# Greasy Centre, Charged Rim: A Binder for a GNAT Acetyltransferase

How does a small protein hold a surface that is oily in the middle and charged around the edge? The target is a GNAT family acetyltransferase from Eubacteriales, one of a family of enzymes that transfer acetyl groups from acetyl-CoA. The binder is a 63-residue minibinder. All structures and effects here are computed, the effects from interface scores; nothing was measured in an experiment.

Target sequence: MDFFTGYYTDVEPEAALVVEAEGKVAGYLLGCTDAALHRRYQLRLLARALLPVCHGFCRGIYGPPAFRFFRWLFWRGWREMPGVPAGGAHFHFNILKRWRDAAVTRLLVESYLELLRREHPGIKVVWGQMETFGARRSQSLFKRLGWEFYDQVKLSKYRYLFNSPPPEHLKKLAAGEVYLTTIYRELW

Starting binder sequence: MIIIRPYYYDDDDDDVVVYLRFYYDKNGKKPVPVYTFVSRKKGRERVFTIRSLPSYRELLRRR

This is the structural model for those sequences.
């Protein structure tokens, strides 16, 4: 979604990394080294979106799933943000399922840390966030790589998105057993 | 060249070799690190390349 990723690709593209395999994109990492600039950018985007969203409500063009999402945002969404270390850089990453490997993940993240050490020596801490839902391997991998737990919250947003009983493969997601977890690591 | 050999009990493949190279873009300003690593899994060799987004966009423009 361009709203979520636009800062990283347009404002800080030098802090973004691409993984290529067999001539194709296999994954990416999106970094942010300036939390204040990111916050200002996101607030600006929110302000620009306010009128179209209000206009959509007034005209009734939003269906039940959209109404349930906005209701969730109003009552719970702003509270479902775990704490993060102050003044740190952060990142998001994703690797296509067929290319997922502990070594690829490790190298991608370590490449970002090396970029931070080289280009941003004043940054002392880096954090990331992940949705945890039975992903023991990913959590264990980051512990072995020296990352530590900082904070987490239980997410309820998926319960608000369903109008009827969820499909069998989504039952755990719909039951709200998903956590948003902040992990962090100090840079030396 | 930097060679890193991580030890993971959870993984099937034991051989991962990481190469660090520096490339200058077409503008020739400063070297941009490019990581290439080789991972073996069930006898299949996989090669991955990690580069910055600007370096990747420049690569695509040359094609």
């Amino acid at each position: 979604m361009d709203f979520f990723t636009g800062y990283y690709t347009d404002v800080e593209p030098e802090a973004a990394l691409v993984v290529e395999a067999e001539g194709k994109v296999a994954g990416y990492l999106l970094g942010c080294t300036d939390a204040a600039l990111h916050r200002r950018y996101q607030l600006r985007l929110l302000a620009r979106a306010l009128l179209p969203v209000c206009h959509g409500f007034c005209r009734g063009i939003y269906g039940p799933p959209a109404f349930r999402f906005f209701r969730w945002l109003f009552w719970r969404g702003w509270r479902e943000m775990p704490g993060v270390p102050a003044g740190g850089a952060h990142f998001h990453f994703n690797i296509l399922k067929r290319w997922r490997d502990a070594a690829v993940t490790r190298l991608l993240v370590e490449s970002y840390l090396e970029l931070l050490r080289r280009e941003h020596p004043g940054i002392k801490v880096v954090w990331g966030q992940m949705e945890t839902f039975g992903a023991r391997r990913s959590q264990s991998l980051f512990k072995r790589l020296g990352w530590e737990f900082y904070d987490q919250v239980k997410l309820s947003k998926y319960r608000y998105l369903f109008n009827s009983p969820p499909p069998e493969h989504l039952k755990k997601l719909a039951a709200g057993e998903v956590y948003l977890t902040t992990i962090y690591r100090e840079l030396w | 060249m930097i060679i890193i050999r991580p030890y993971y009990y959870d993984d099937d493949d034991d051989d991962v070799v990481v190469y660090l190279r520096f490339y200058y873009d077409k503008n020739g300003k400063k070297p941009v690190p490019v990581y290439t690593f080789v991972s073996r899994k069930k006898g299949r060799e996989r090669v991955f390349t990690i580069r910055s987004l600007p370096s990747y966009r420049e690569l695509l423009r040359r094609r």

The target offers a strand (Ala16 to Ala21) and a helix carrying Ala103, Val104, Leu107 and Leu108. Around these nonpolar residues lie acids, among them Glu14, Glu20, Asp101, Glu114 and Glu119. The binder covers the site with strands, loops and a helix. Each candidate below changes the working design, which is the best one so far. Try to answer before reading on.

## The Lys30 loop and the binder's helix

Candidate 1. What do K30L and Y56F, made together, do to binding?

Prediction: They weaken binding, and the working design stays as it was. In that design, Lys30, in a loop, forms a salt bridge with the target's Glu119, while Tyr56, on the helix, lies against Val18, Glu20 and Val25. The model finds no reliable placement for the new version, so its contacts cannot be read. A plausible reason is lost polarity, since leucine has no charge to offer Glu119 and phenylalanine lacks tyrosine's hydroxyl.

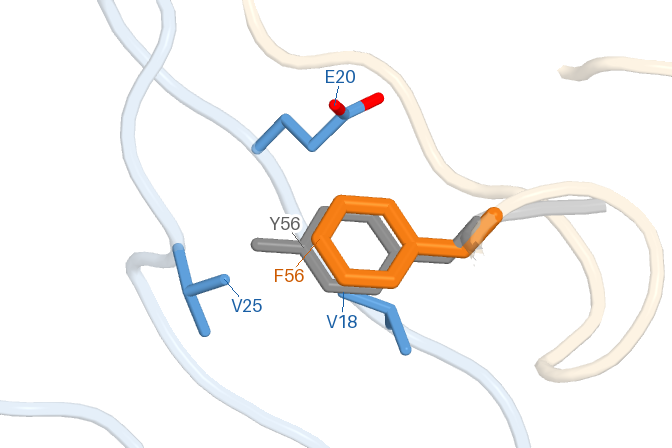
Close-up of Y56F with the target's Val18, Glu20 and Val25; the old side chain is gray, the new one orange and the target blue. Throughout, dashed lines are the polar contacts of just the one model drawn; the description keeps to bonds found in a majority of the models.

## The N-terminal loop and the central strands

Candidate 2. How would you characterise the impact of I3P, F37L and R51S on the bound state?

Prediction: The bound state is stabilised, and all three mutations are carried forward. Phe37, on strand 3, touches the target's Val104 and Leu107; Leu37 keeps both and adds Ala103. Pro3, in the N-terminal loop, gains Met130 and Glu131. Ser51, on strand 4, keeps the backbone hydrogen bond with Val18 that Arg51 made, and the binder's Leu53 now reaches Val18 too. The extra nonpolar contact may help, but the three effects cannot be separated.

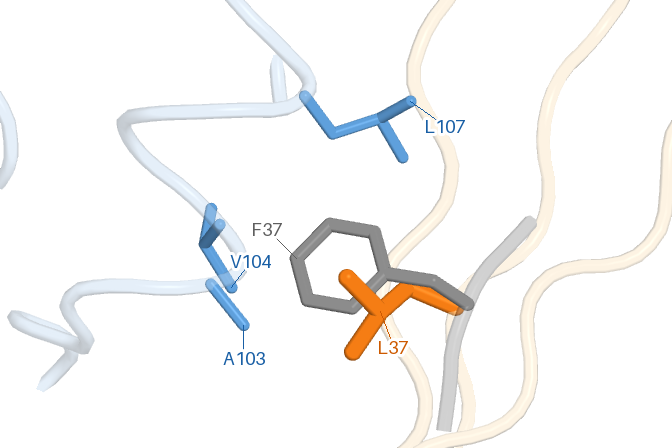
Close-up of F37L with the target's Ala103, Val104 and Leu107.

Candidate 3. True or false: the I4V variant binds the target less tightly than the working design does.

Prediction: False; binding is roughly equal, and the working design is kept. Ile4, in the N-terminal loop, sits against the target's Phe91, Phe93, Gly128 and Gln129, with a backbone hydrogen bond to Gln129. Val4 has none of these contacts, though the binder's Tyr9 picks up Ala103. That gain may offset part of the loss; the contacts alone do not explain so even a result.

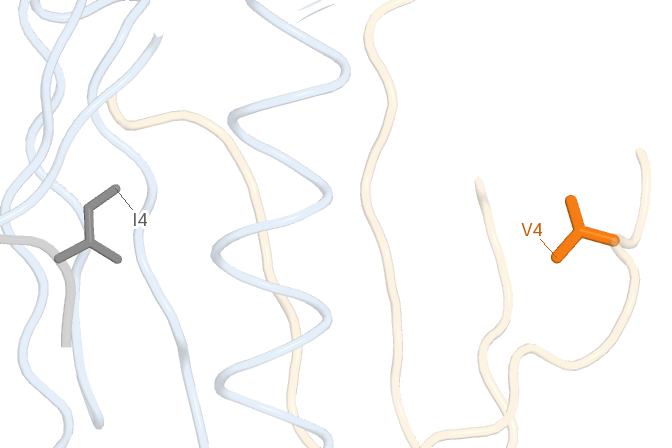
Close-up of I4V, with the old binder laid onto the new pose; no target residue is close enough to be drawn.

Candidate 4. What do I2S and F48S do to binding?

Prediction: They weaken it greatly, and neither is kept. Phe48, on strand 4, fills a pocket formed by the target's Val19, Ala21, Trp99 and Val104, whereas Ile2 only grazes His92. The modelled complex is too uncertain to show what replaces these contacts. The likelier cost is at position 48, where a small polar serine cannot fill the space of an aromatic ring, but no variant tests it alone.

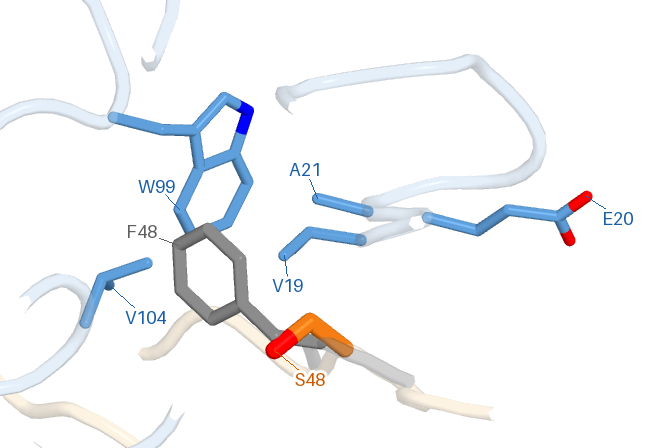
Close-up of F48S with the target's Val19, Glu20, Ala21, Trp99 and Val104.

## The helix and its neighbouring strands

Candidate 5. How would you characterise the impact of S55A on the bound state?

Prediction: The bound state is stabilised, and S55A joins the working design. Residue 55 is on the helix, and neither serine nor alanine has a lasting contact with the target. As the only mutation here, it earns the credit, but the contacts do not say why.

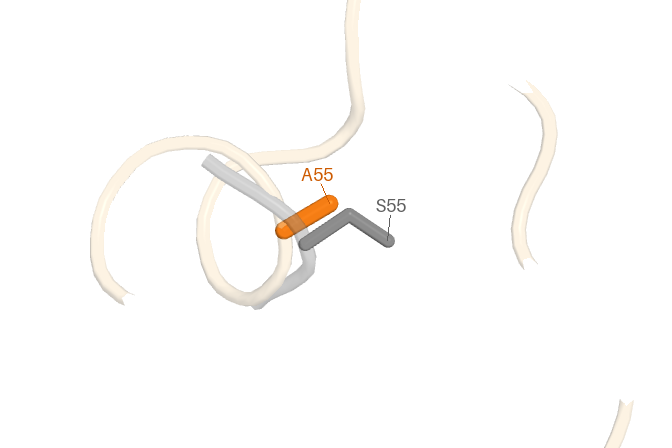
Close-up of S55A; no target residue is close enough to be drawn.

Candidate 6. True or false: the variant with Y9W, Y35H and F48M binds the target less tightly than the working design does.

Prediction: True, it binds less tightly, and the working design stands. Trp9, on strand 1, gains the target's Thr105, Leu141, Phe142 and Leu145, where Tyr9 merely grazed Arg106. On strand 3, His35 keeps Leu107 but loses Ser111. On strand 4, Met48 keeps Trp99 and Val104 but loses Val19 and Ala21. The binder's Ser39 also loses its hydrogen bond to Asp101. The new tryptophan contacts apparently do not repay these losses, though the shares are unknown.

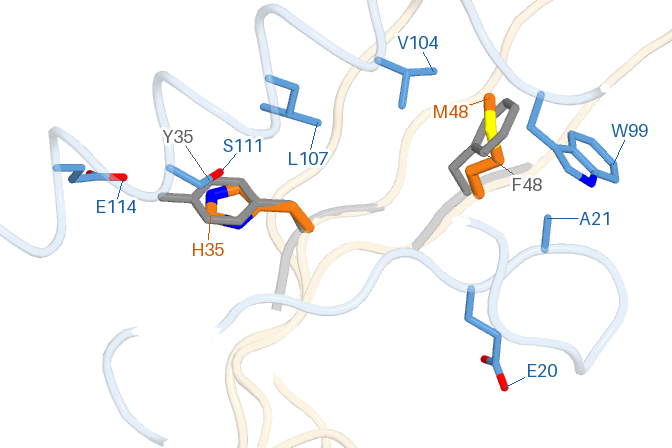
Close-up of F48M and Y35H with the target's Glu20, Ala21, Trp99, Val104, Leu107, Ser111 and Glu114.

Candidate 7. What do Y35W, R46I and V47Y do to binding?

Prediction: They weaken it greatly, and all three are dropped. Tyr35 rests on the target's Leu107 and Ser111, but Trp35 only skims them. Ile46, on strand 4, still covers Trp99 but cannot make Arg46's hydrogen bond to the backbone of Arg98. Residue 47 stays at the fringe, near Glu20, Ala21 and Glu22. Elsewhere, Lys30 loses its salt bridge with Glu119 and Leu53 its contact with Val18. Bulkier side chains evidently need not make better contact, but the cause is shared among three mutations.

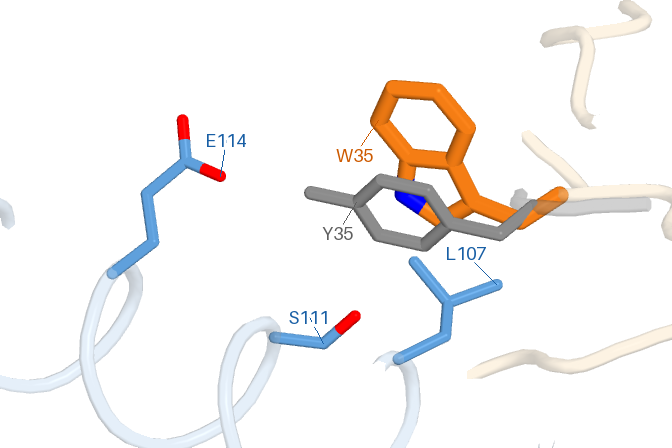
Close-up of Y35W with the target's Leu107, Ser111 and Glu114.

Candidate 8. How would you characterise the impact of K41R, R46N and F48Y on the bound state?

Prediction: The bound state is essentially unaltered, and the working design is retained. Arg41, in a loop, preserves Lys41's salt bridge with the target's Asp101. Asn46 still touches Trp99 but loses the hydrogen bond to Arg98's backbone. Tyr48 holds all four of Phe48's neighbours and adds a hydrogen bond to the backbone of Trp99. The even result fits swaps that conserve charge at 41 and aromaticity at 48.

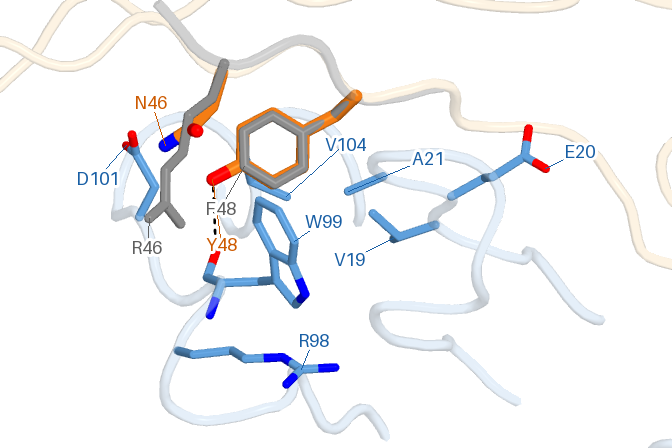
Close-up of F48Y and R46N with the target's Val19, Glu20, Ala21, Arg98, Trp99, Asp101 and Val104.

## The start of the helix and the polar rim

Candidate 9. True or false: the variant with P3R and L53D binds the target less tightly than the working design does.

Prediction: True, it binds less tightly, and neither mutation is kept. Leu53, at the start of the helix, touches the target's Thr9, Ala16 and Val18 and shares a backbone hydrogen bond with Ala16. Asp53 loses all of this, and the binder shifts. Arg57 gains Pro13 and Leu59 gains Glu20, but Pro54 and Tyr56 give up contacts. Residue 3 has no lasting contact before or after, so the likelier cause is a charged side chain replacing a nonpolar one at 53.

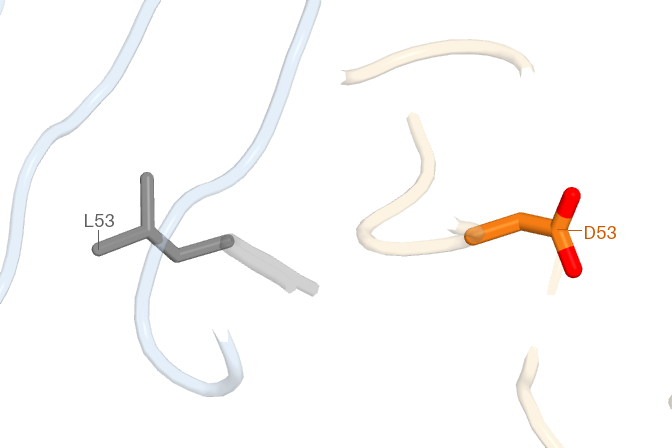
Close-up of L53D, with the old binder laid onto the new pose; no target residue is close enough to be drawn.

Candidate 10. What do K41S, I50V and R63P do to binding?

Prediction: They weaken it greatly, and the working design remains. Two salt bridges disappear: Lys41 with the target's Asp101, and Arg63, near the C-terminus, with Glu20. On strand 4, Val50 keeps Val19 and Leu107 and gains Leu17, but loses Leu108. Ser39's hydrogen bond to Asp101 goes as well. Losing two positive charges beside acids is a reasonable explanation, with the share of I50V unknown.

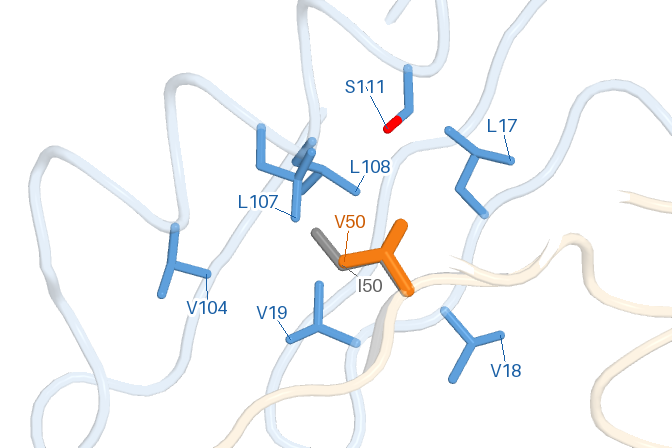
Close-up of I50V with the target's Leu17, Val18, Val19, Val104, Leu107, Leu108 and Ser111.

## The loop at position 11 and the C-terminal end

Candidate 11. How would you characterise the impact of D11Y and P31L on the bound state?

Prediction: The bound state is stabilised, and both mutations are carried forward. Asp11, in a loop, has no lasting contact in the working design; Tyr11 settles against the target's Ala103 and Leu107. Residue 31, on strand 3, touches nothing either way. An aromatic ring suits this nonpolar patch better than a charged acid, which probably explains the gain, though P31L was not tested apart.

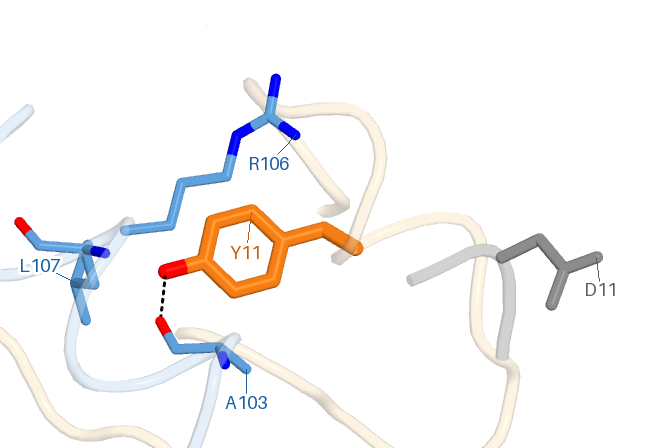
Close-up of D11Y, with the old binder laid onto the new pose, and the target's Ala103, Arg106 and Leu107.

Candidate 12. True or false: the variant with Y56E and R63H binds the target less tightly than the working design does.

Prediction: True, it binds less tightly, and neither mutation is kept. Tyr56 touches the target's Val18, Glu20 and Val25; Glu56 keeps only Val18 and brings its negative charge close to Glu20. His63 also loses Arg63's salt bridge with Glu20. Poorer charge matching around Glu20 is the likely reason, with both mutations implicated.

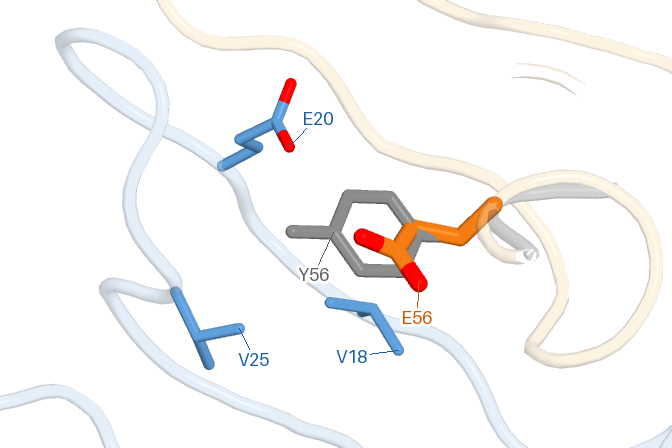
Close-up of Y56E with the target's Val18, Glu20 and Val25.

Candidate 13. What do Y8M, V47A and R63L do to binding?

Prediction: They weaken binding, and the working design is unchanged. Met8, on strand 1, grazes the target's Arg106, where Tyr8 had no lasting contact. Ala47 stays at the same fringe as Val47. The clear loss is again Arg63's salt bridge with Glu20, which uncharged leucine cannot make. That is the likeliest cause, though not an isolated one.

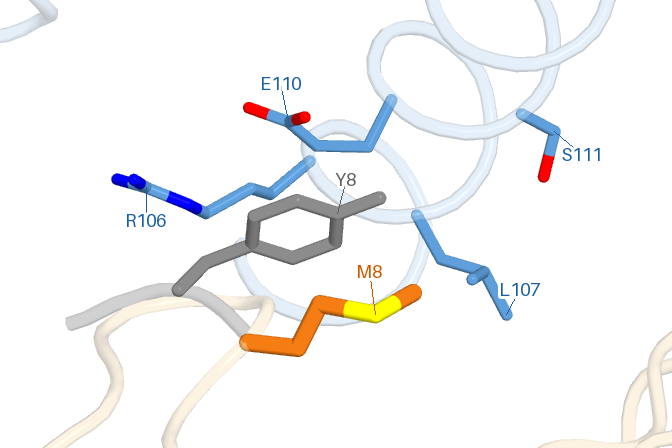
Close-up of Y8M with the target's Arg106, Leu107, Glu110 and Ser111.

## Across strands 2, 3 and 4

Candidate 14. How would you characterise the impact of K30D, Y35R and I50A on the bound state?

Prediction: The bound state is strongly destabilised, and all three mutations are discarded. Asp30 loses the salt bridge with the target's Glu119. Arg35 keeps Leu107 and Ser111 and even gains a salt bridge with Glu114. Ala50 retains only Leu107, losing Val19 and Leu108. The binder shifts; Tyr56 gains a hydrogen bond to Glu20, while Val18 and Leu53 lose contacts. The small alanine and the reversed charge at 30 probably outweigh the gains.

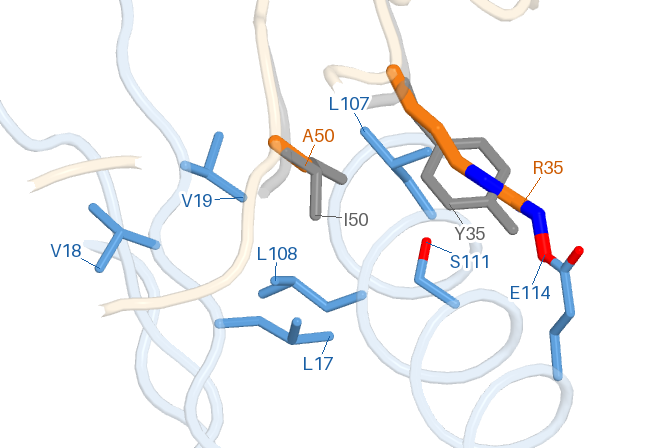
Close-up of I50A and Y35R with the target's Leu17, Val18, Val19, Leu107, Leu108, Ser111 and Glu114.

Candidate 15. True or false: the variant with I2K, L20V and S52T binds the target less tightly than the working design does.

Prediction: False; it binds more tightly, and all three mutations are carried forward. Ser52, on strand 4, only brushes the target's Glu14, Ala16 and Leu17, while Thr52 sits firmly against Leu17. The binder's Ile50 also gains Leu17, though Arg46 loses its hydrogen bond to Arg98's backbone. Residues 2 and 20 have no lasting contact before or after. Threonine's extra methyl group may help, but the credit stays shared.

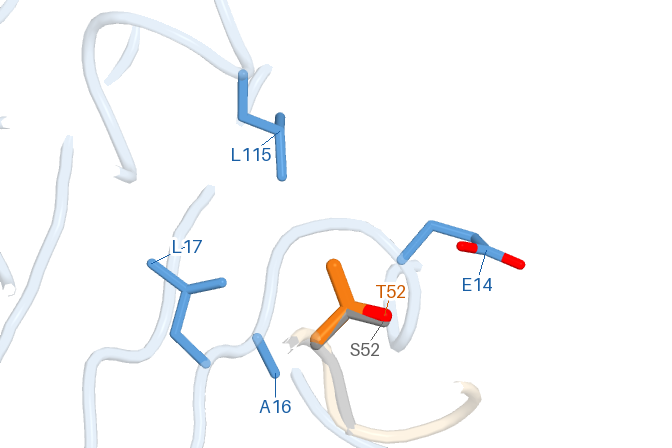
Close-up of S52T with the target's Glu14, Ala16, Leu17 and Leu115.

Candidate 16. What do R5S and V16T do to binding?

Prediction: They weaken binding, and neither is kept. Val16, on strand 2, rests on the target's Ala103, which Thr16 only grazes. Residue 5, in the N-terminal loop, has no lasting contact either way. Threonine is close to valine in size but more polar, a likely drawback beside alanine, although R5S is not ruled out.

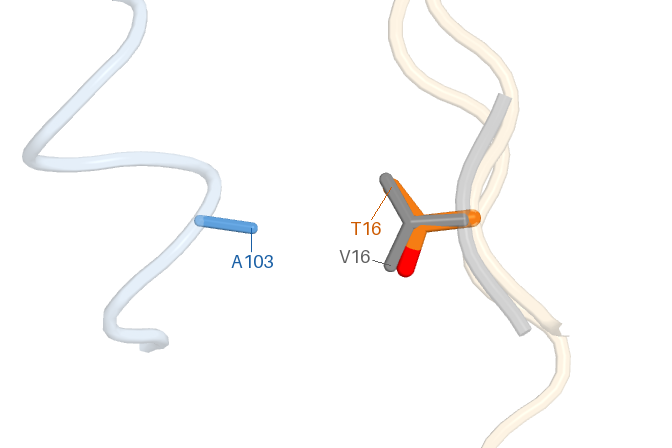
Close-up of V16T with the target's Ala103.

## The final design and what this target wants

The best design is the one reached with candidate 15, and it is predicted to bind far better than the start.

Final binder sequence: MKPIRPYYYDYDDDDVVVYVRFYYDKNGKKLVPVYTLVSRKKGRERVFTISTLPAYRELLRRR

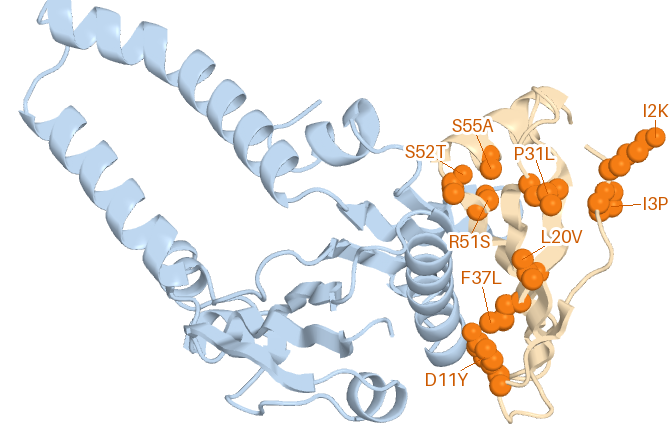
The whole final complex, target pale blue and binder pale orange, with side chains that differ from the start as orange spheres.

The predictions favor a nonpolar core. Position 48 wants an aromatic ring: phenylalanine and tyrosine serve, while serine and methionine appear only in weaker candidates. Position 50 seems to want isoleucine's full size, and 53 a leucine rather than an acid. Leucine at 37 and valine at 16 suit the patch around the target's Ala103. Tyr11 adds to that patch and, in the final model, also forms hydrogen bonds to Glu110 and the backbone of Leu107.

At the rim, the predictions favor tyrosine at 56 and 35, where every replacement tried came in a weaker candidate, and lysine at 30 facing Glu119. A positive charge also looks useful at 41 and 63, but with less certainty, since the final model lists no contact for either. Arg46's hydrogen bond seems dispensable, as the best design lacks it.

What to avoid is acid near Glu20 or Glu119, polar or shrunken side chains in the core, and the assumption that more bulk or one new salt bridge repays lost fit. Most mutations were tested in groups, so these lessons remain tentative. S55A, tested alone, is a reminder that a predicted gain can come without any visible contact.